Engineer: The target is a bacterial SnoaL-like domain-containing protein: MTESDFKEWLEKYLRPQEQRSADKIKEIFAEDGVYWWGPYGEPRQGVNAIYEHHRNALSHQEDIHYSYEILATTEAYGLARFYLKIKDHNPGAPNRYEGIFMVHLNEENKCTLFEEWYNFTTVDE

The starting nanobody, numbered sequentially along its chain like the target, is: EVQLVESGGGLVQAGGSLRLSCVASGISTLSPFMAWYRQPPGNERDWVATIIYDRTRYADSVKGRFTVSRDNAKNTLYLQMNSLEPEDTATYYCWDYDDNIWGQGTLVTVSS

The predicted pose of the binder on its target:
């Protein structure tokens, strides 16, 4: 993939979430896409499961802000370092995240495999 | 559907101990991000403890007395409560961050 295609995909992935919307998920993930949000959990398989996962997480978050740096692109995947600030509805939940996205895109620029690794903390505001 | 069921609540005298369990069903592996909250009678729901992967955090009021842990083979989240005080009286709930679901709660009553 090109860096430009990866950046466009990341914008379509991240900016709707800042508006608490998962609506773009079904447009940018392949129907049989796979989403890994942690090393222990069961991956979300298929675009509908990926959509529901994001919608459920967004339902308790607000004031969402993402930034990122593209680290690399290859033929198969792109790597980005991300930073996330949120306000969670539930006290004590993490409100700062940083980590890595690894994103595989097909020829239609839809994600077929998404993996993330992250650190987190809670900052009093 | 993912469901959370708490158990292990009951009546205990001050200074006693209880272990609460939260069993997840409808999923093969417990969510990495789980938390315990409690609601004292007539009050708002308060945060108690969080576990994210292996990292734990506690409210100041319970630090040193309560321990959150998980057993992924049993899809179970635990809250070990030691040195219980009457102020710990509440309905205790577990929360799954990624699915945004809550258990039904288990009542803990600590008598003097």
């Amino acid at each position: 993939m090109t860096e430009s295609d990866f950046k466009e995909w990341l914008e379509k992935y991240l900016r709707p979430q800042e508006q608490r919307s998962a609506d773009k998920i079904k447009e940018i993930f392949a129907e049989d896409g796979v989403y890994w949000w942690g090393p222990y959990g069961e991956p979300r398989q298929g675009v509908n499961a990926i959509y529901e996962h994001h919608r459920n997480a967004l339902s308790h978050q607000e004031d969402i802000h993402y930034s990122y740096e593209i680290l690399a692109t290859t033929e198969a995947y792109g790597l980005a370092r991300f930073y996330l600030k949120i306000k969670d509805h539930n006290p004590g939940a993490p409100n700062r995240y940083e980590g890595i996205f690894m994103v595989h895109l097909n020829e239609e620029n839809k994600c077929t495999l998404f993996e993330e690794w992250y650190n987190f903390t809670t900052v009093d505001e | 559907e993912v469901q959370l069921v708490e158990s292990g609540g009951g009546l205990v005298q001050a200074g006693g101990s209880l272990r609460l369990s939260c069993v997840a069903s409808g999923i093969s592996t417990l969510s990495p991000f789980m938390a315990w909250y409690r609601q004292p009678p007539g009050n708002e729901r308060d945060w108690v403890a969080t576990i994210i992967y292996d990292r734990t955090r506690y409210a100041d009021s319970v630090k040193g007395r309560f321990t959150v842990s998980r057993d992924n083979a049993k899809n179970t989240l635990y809250l070990q409560m030691n040195s219980l005080e009457p102020e710990d009286t509440a309905t205790y709930y577990c929360w799954d961050y990624d699915d945004n679901i809550w258990g039904q709660g288990t009542l803990v009553t600590v008598s003097s």

Analyst: All structures and outcomes here are computed rather than measured, with each change judged by how a prediction model rates the interface.

Engineer: What does T29S do in the binder's CDR1?

Analyst: It is expected to make little difference. Threonine only grazes target G41 and E42, and serine still brushes E42, so the missing methyl group seems to matter little. The starting design remains the current lead.

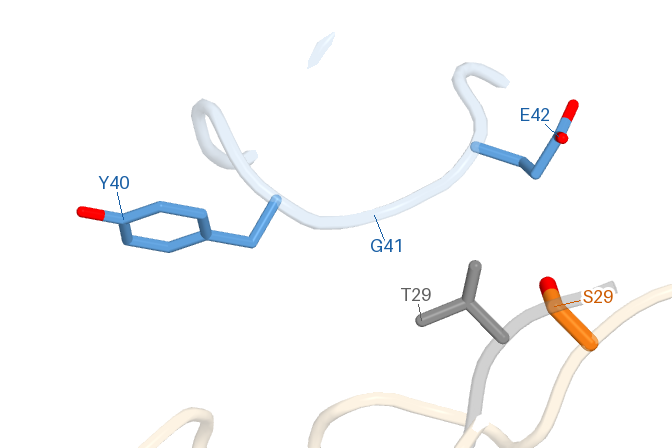
T29S beside target Y40, G41 and E42, with the old side chain gray, the new one orange and target residues blue. In every panel, a dashed line is a polar contact in that particular model; the text counts only contacts that most of the models share.

Engineer: And N100Y, in CDR3?

Analyst: That is expected to hurt. Tyrosine still lies against target H60 but loses asparagine's hydrogen bond to target S59. Binder Y53 and Y97 also lose hydrogen bonds, suggesting that the large ring disturbs the fit beyond its own site.

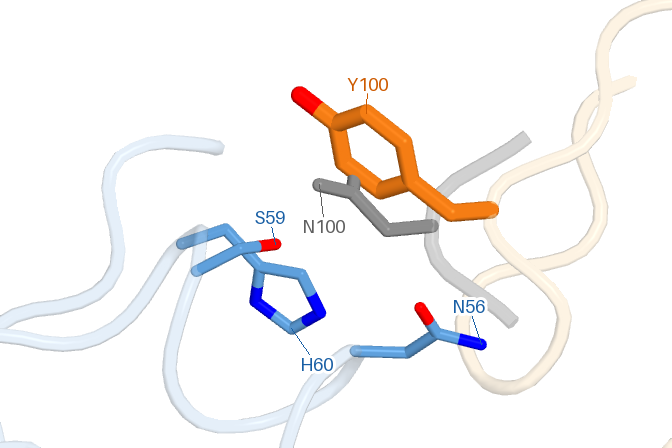
N100Y with target N56, S59 and H60.

Engineer: What about Y97W in the same loop?

Analyst: It is also expected to hurt. Tryptophan keeps the packing and backbone hydrogen bond to target H60 and adds contact with A57, but tyrosine's bonds to target Q61 and the target's own Y97 disappear. Binder Y53 loses contacts too, and new polar links from binder D98 to target R44 and H53 apparently cannot compensate.

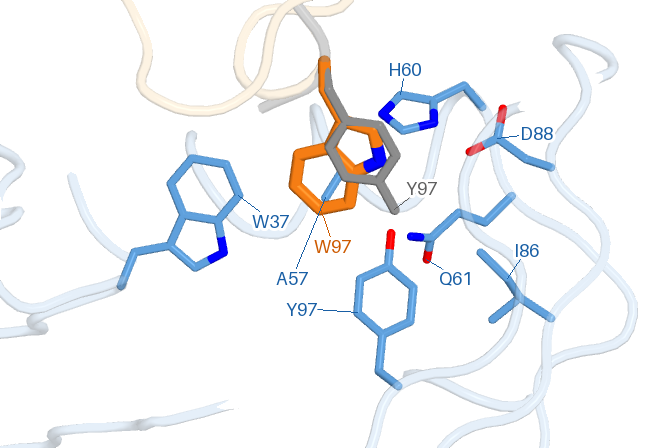
Binder Y97W with target A57, H60, Q61 and Y97.

Engineer: How does D99N fare?

Analyst: The prediction is about level. This CDR3 residue trades a salt bridge with target R44 for a hydrogen bond, so a neutral polar partner seems sufficient. The current lead keeps its aspartate.

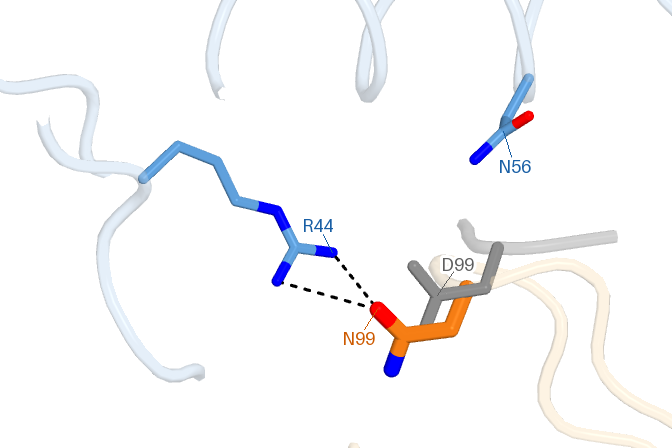
D99N near target R44 and N56.

Engineer: What happens with T29S/Y53G?

Analyst: The pair is expected to help, and becomes the current lead. In CDR2, Y53 hydrogen-bonds to the backbone of target W37 and rests against G38, P39, Y40 and Y118, whereas glycine only skims P39 and Y40. Meanwhile, binder S29 bonds to the backbone of target E42, and binder P32 gains contact with target G38. Since T29S alone is neutral, removing the ring probably matters, perhaps by letting the loops settle, though the two changes may cooperate.

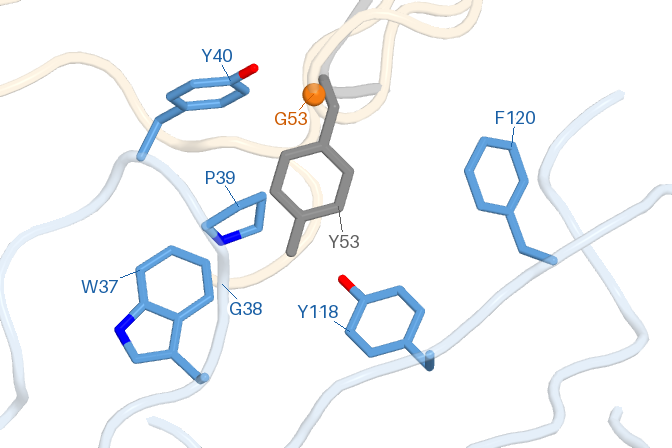
Y53G with target W37, G38, P39, Y40 and Y118.

Engineer: With those two carried forward, what does Y97R do?

Analyst: It is expected to hurt. Arginine preserves the contacts with target H60 and a hydrogen bond to target Y97, but loses the bond to Q61. A flexible, charged chain seems only a partial substitute for a hydroxyl held on a rigid ring.

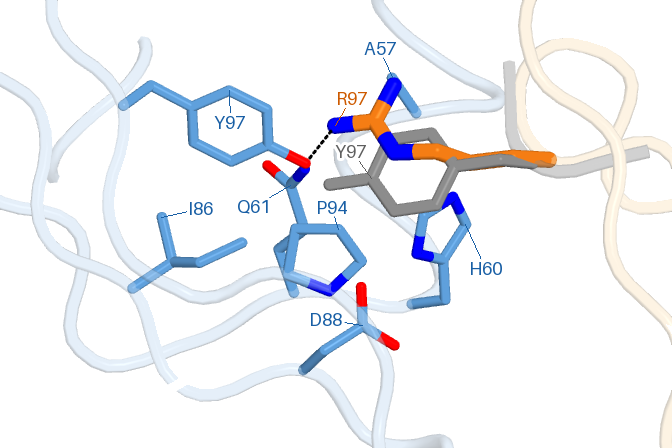
Binder Y97R with target H60, Q61, D88 and Y97.

Engineer: And S31Y in CDR1?

Analyst: This change is expected to hurt badly. Serine merely brushes target W37, while tyrosine packs against target R44 and hydrogen-bonds to it. Elsewhere, binder P32 exchanges target G38 for Y40 and binder F33 gains target W37, but binder R55 and W95 lose their links to target N119 and A93, respectively. The added bulk may shift the whole interface.

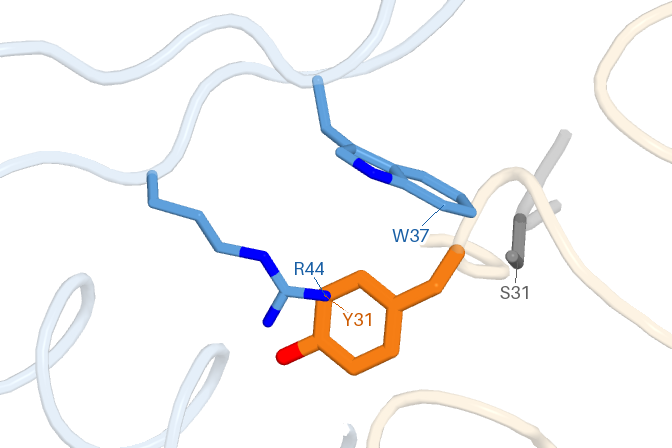
S31Y beside target W37 and R44.

Engineer: What about D54G/R55L in CDR2?

Analyst: Together they are expected to hurt. Glycine gives up a faint contact with target Y40, and leucine stays against target F120 but cannot make arginine's hydrogen bond to N119. Binder P32 also leaves target G38. Lost polar contact or a looser loop could be responsible, and this variant cannot separate them.

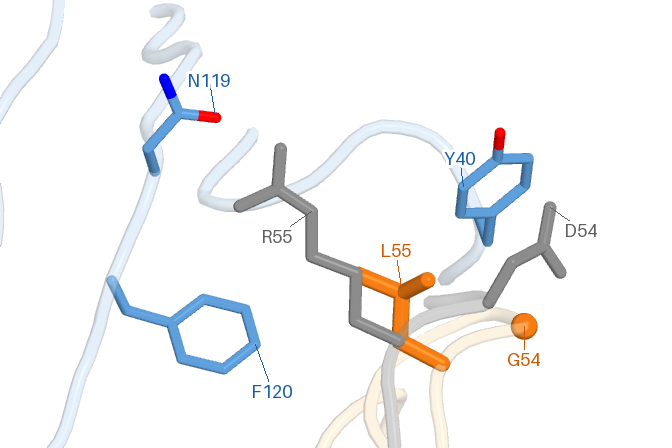
D54G/R55L with target Y40, N119 and F120.

Engineer: How does Y97F compare with the current lead?

Analyst: It is expected to hurt a great deal. Phenylalanine retains the contacts with target H60, but without the hydroxyl, the bonds to target Q61 and Y97 vanish. Binder P32 loses target G38 as well. All three replacements at this position lose the Q61 bond, which suggests that tyrosine's polar tip matters.

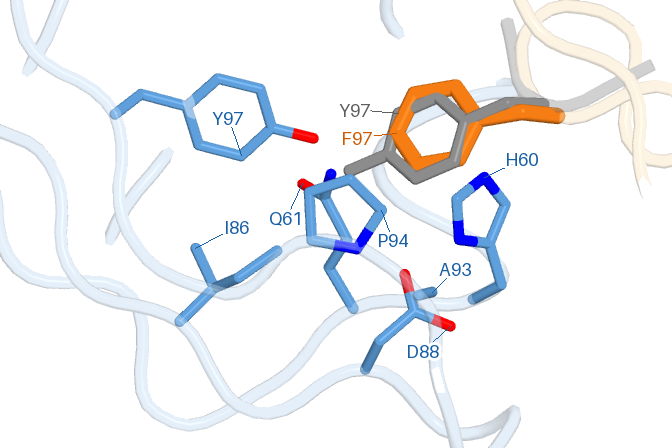
Binder Y97F with target H60, Q61, P94 and Y97.

Engineer: What does I52F do in CDR2?

Analyst: It is expected to help, and joins the current lead. Isoleucine contacts target Y118 and F120, and phenylalanine keeps both while extending to G38 and P39. Binder F33 now meets target F120, as binder R55 and R57 come away from it. The flat ring plausibly covers this aromatic and proline surface better than a short, branched chain.

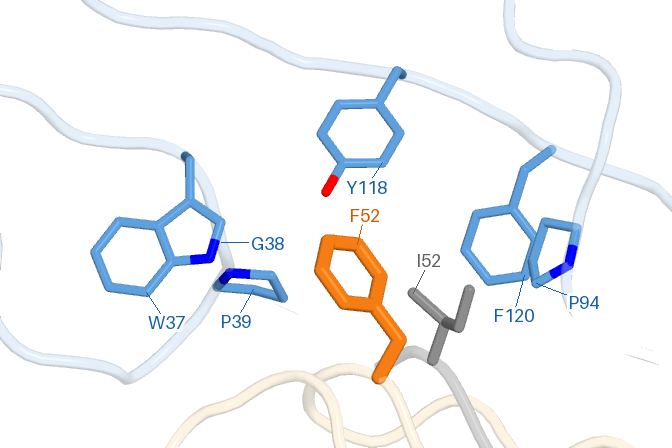
I52F with target G38, P39, Y118 and F120.

Engineer: On that background, what about D54V/D98V?

Analyst: The combination is expected to hurt. V54 lies against target Y40 as aspartate does. V98 keeps the packing with target W37 and H53 and the backbone bond to A57, but loses the hydrogen bond to W37. That loss is a plausible cause, although neither change is isolated.

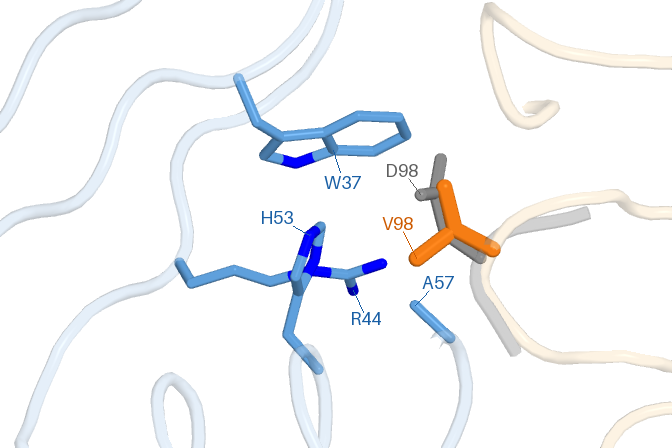
D98V with target W37, R44, H53 and A57.

Engineer: And F52W?

Analyst: Tryptophan is expected to hurt here. It still reaches target P39, Y118 and F120 but no longer G38. With isoleucine also falling short, phenylalanine's shape seems to count for more than sheer size.

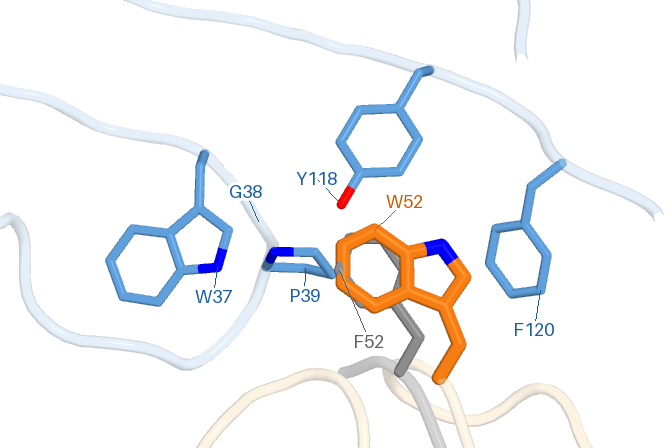
F52W with target G38, P39, Y118 and F120.

Engineer: What comes of G53L/D98S?

Analyst: This variant is expected to hurt. Leucine makes fuller contact with target P39 and Y40, but binder F52 loses target G38 and P39, and binder P32 loses G38 too. Serine still touches target W37, yet gives up the hydrogen bond to it, the H53 contact and the backbone bond to A57. Crowding in CDR2 and a poorer hold by CDR3 could each contribute.

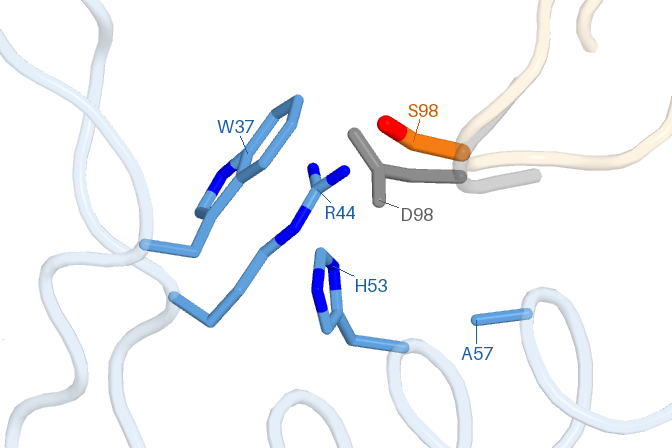
D98S with target W37, R44, H53 and A57.

Engineer: How about S29L?

Analyst: It is expected to hurt. Leucine presses against target G41 and E42, where serine only grazes E42 in the current lead, but binder P32 loses target G38. Serine and threonine behave alike, so this spot probably suits a small side chain.

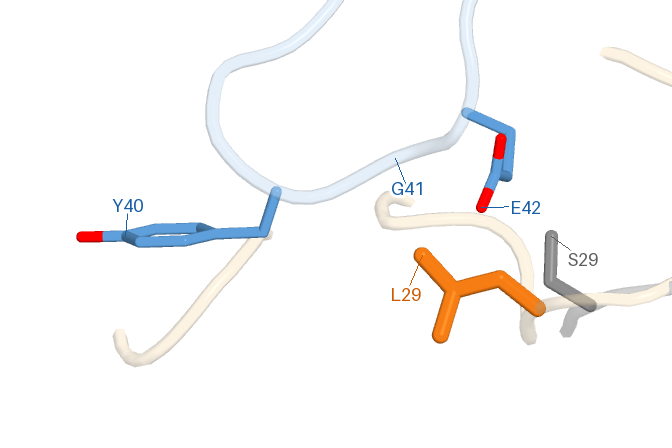
S29L beside target Y40, G41 and E42.

Engineer: What does R55E/N100D do?

Analyst: No real change is expected, and the pair is not kept. Glutamate loses the hydrogen bond to target N119 and just skims F120, while binder R57 gains packing and a backbone bond with that phenylalanine. D100 preserves asparagine's contacts with target S59 and H60 and adds N56. Both changes may be tolerated, or their effects may cancel.

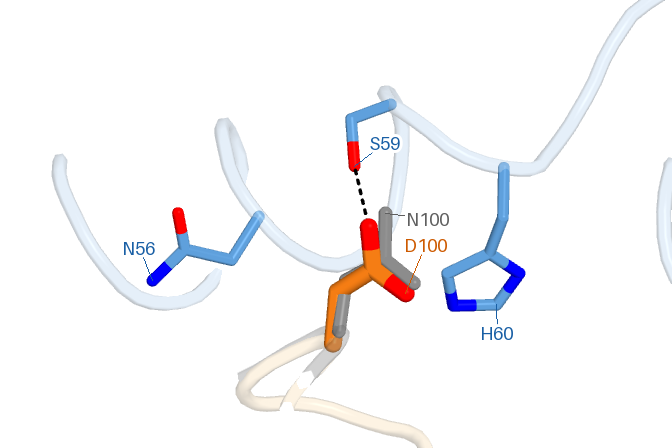
N100D with target N56, S59 and H60.

Engineer: And R55L by itself?

Analyst: It is expected neither to help nor to hurt, so arginine stays. Leucine has no consistent target contact, which makes the bond to target N119 look dispensable. That casts suspicion on D54G in the earlier pair, though the lead has since acquired F52.

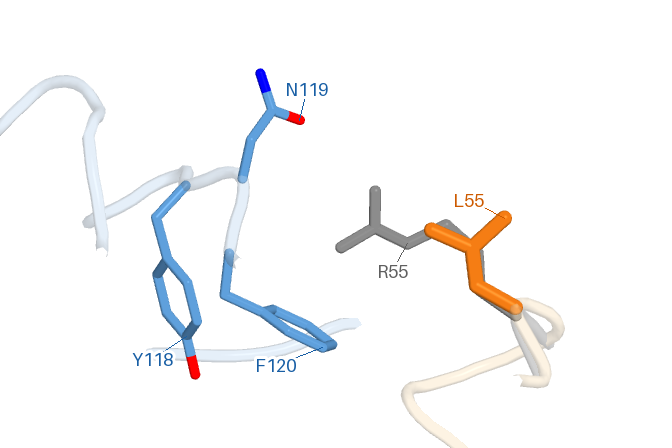
R55L near target Y118, N119 and F120.

Engineer: What about F33M in CDR1?

Analyst: Methionine is expected to help, and enters the current lead. Both side chains sit against target P94 and F120, and binder S29 regains its hydrogen bond to the backbone of target E42. A flexible chain may fit more easily, but the unchanged local partners do not explain the gain.

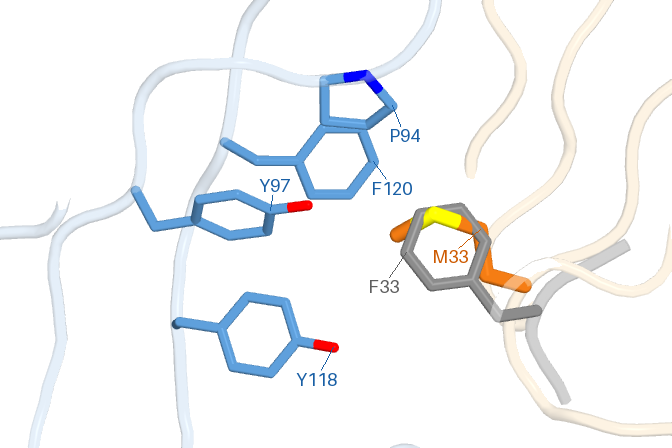
F33M with target P94, Y97, Y118 and F120.

Engineer: How does N100K fare?

Analyst: It is expected to hurt severely. Asparagine bonds to target S59 and rests against H60, but with lysine the binder cannot be placed reliably, so there are no new contacts to interpret. Given the results with tyrosine and aspartate, a short polar residue may fit best.

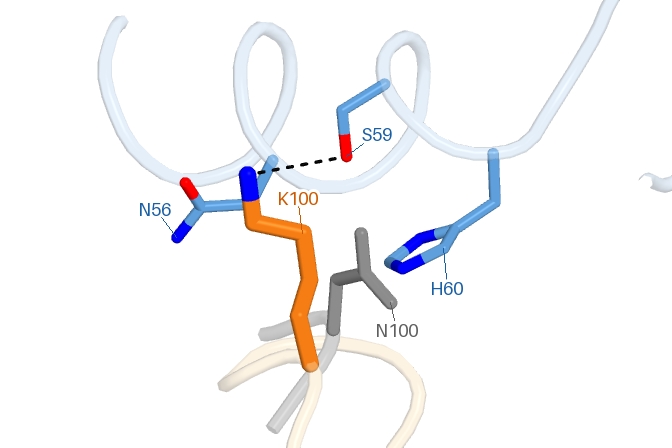
N100K with target N56, S59 and H60.

Engineer: Which design comes out best overall?

Analyst: The one carrying T29S/F33M/I52F/Y53G. Its interface is modelled with confidence, and the changes together are expected to help greatly over the start. Its sequence is: EVQLVESGGGLVQAGGSLRLSCVASGISSLSPMMAWYRQPPGNERDWVATIFGDRTRYADSVKGRFTVSRDNAKNTLYLQMNSLEPEDTATYYCWDYDDNIWGQGTLVTVSS

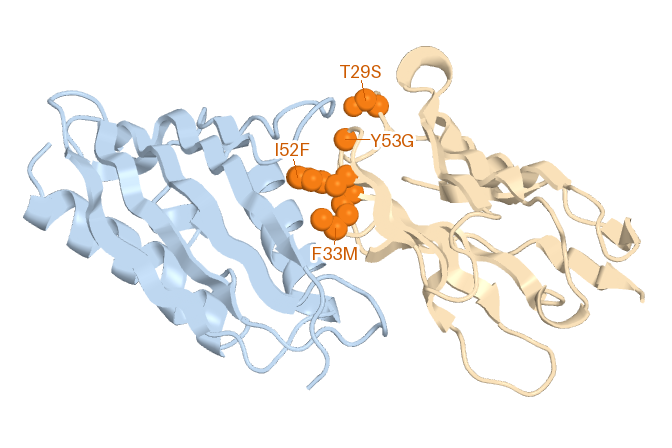
The final complex, with the target pale blue, the binder pale orange and side chains that differ from the start as orange spheres.

Engineer: So what does this target want from a binder?

Analyst: In CDR3, the predictions favor well-placed polar groups: tyrosine at 97 for target H60, Q61 and Y97, a short hydrogen-bonding residue at 100 for S59, and probably aspartate at 98 for W37. Position 99 can meet target R44 with either an acid or an amide.

In the other loops, they favor fitted hydrophobic packing: phenylalanine at 52 across target G38, P39, Y118 and F120, and methionine at 33 against P94 and F120, alongside small residues at 29, 31 and 53. Position 55 appears tolerant. Binder P32 covers target W37, G38, P39 and G41, while binder W95 and framework Y37, W47 and W102 cover the target loop from N90 to A93, though no variant tests these residues.

The predictions argue against bulk at 29, 31 and probably 53, tryptophan at 52, long or large side chains at 100, and replacing the tyrosine at 97. An extra local contact is not expected to pay if it displaces better ones nearby.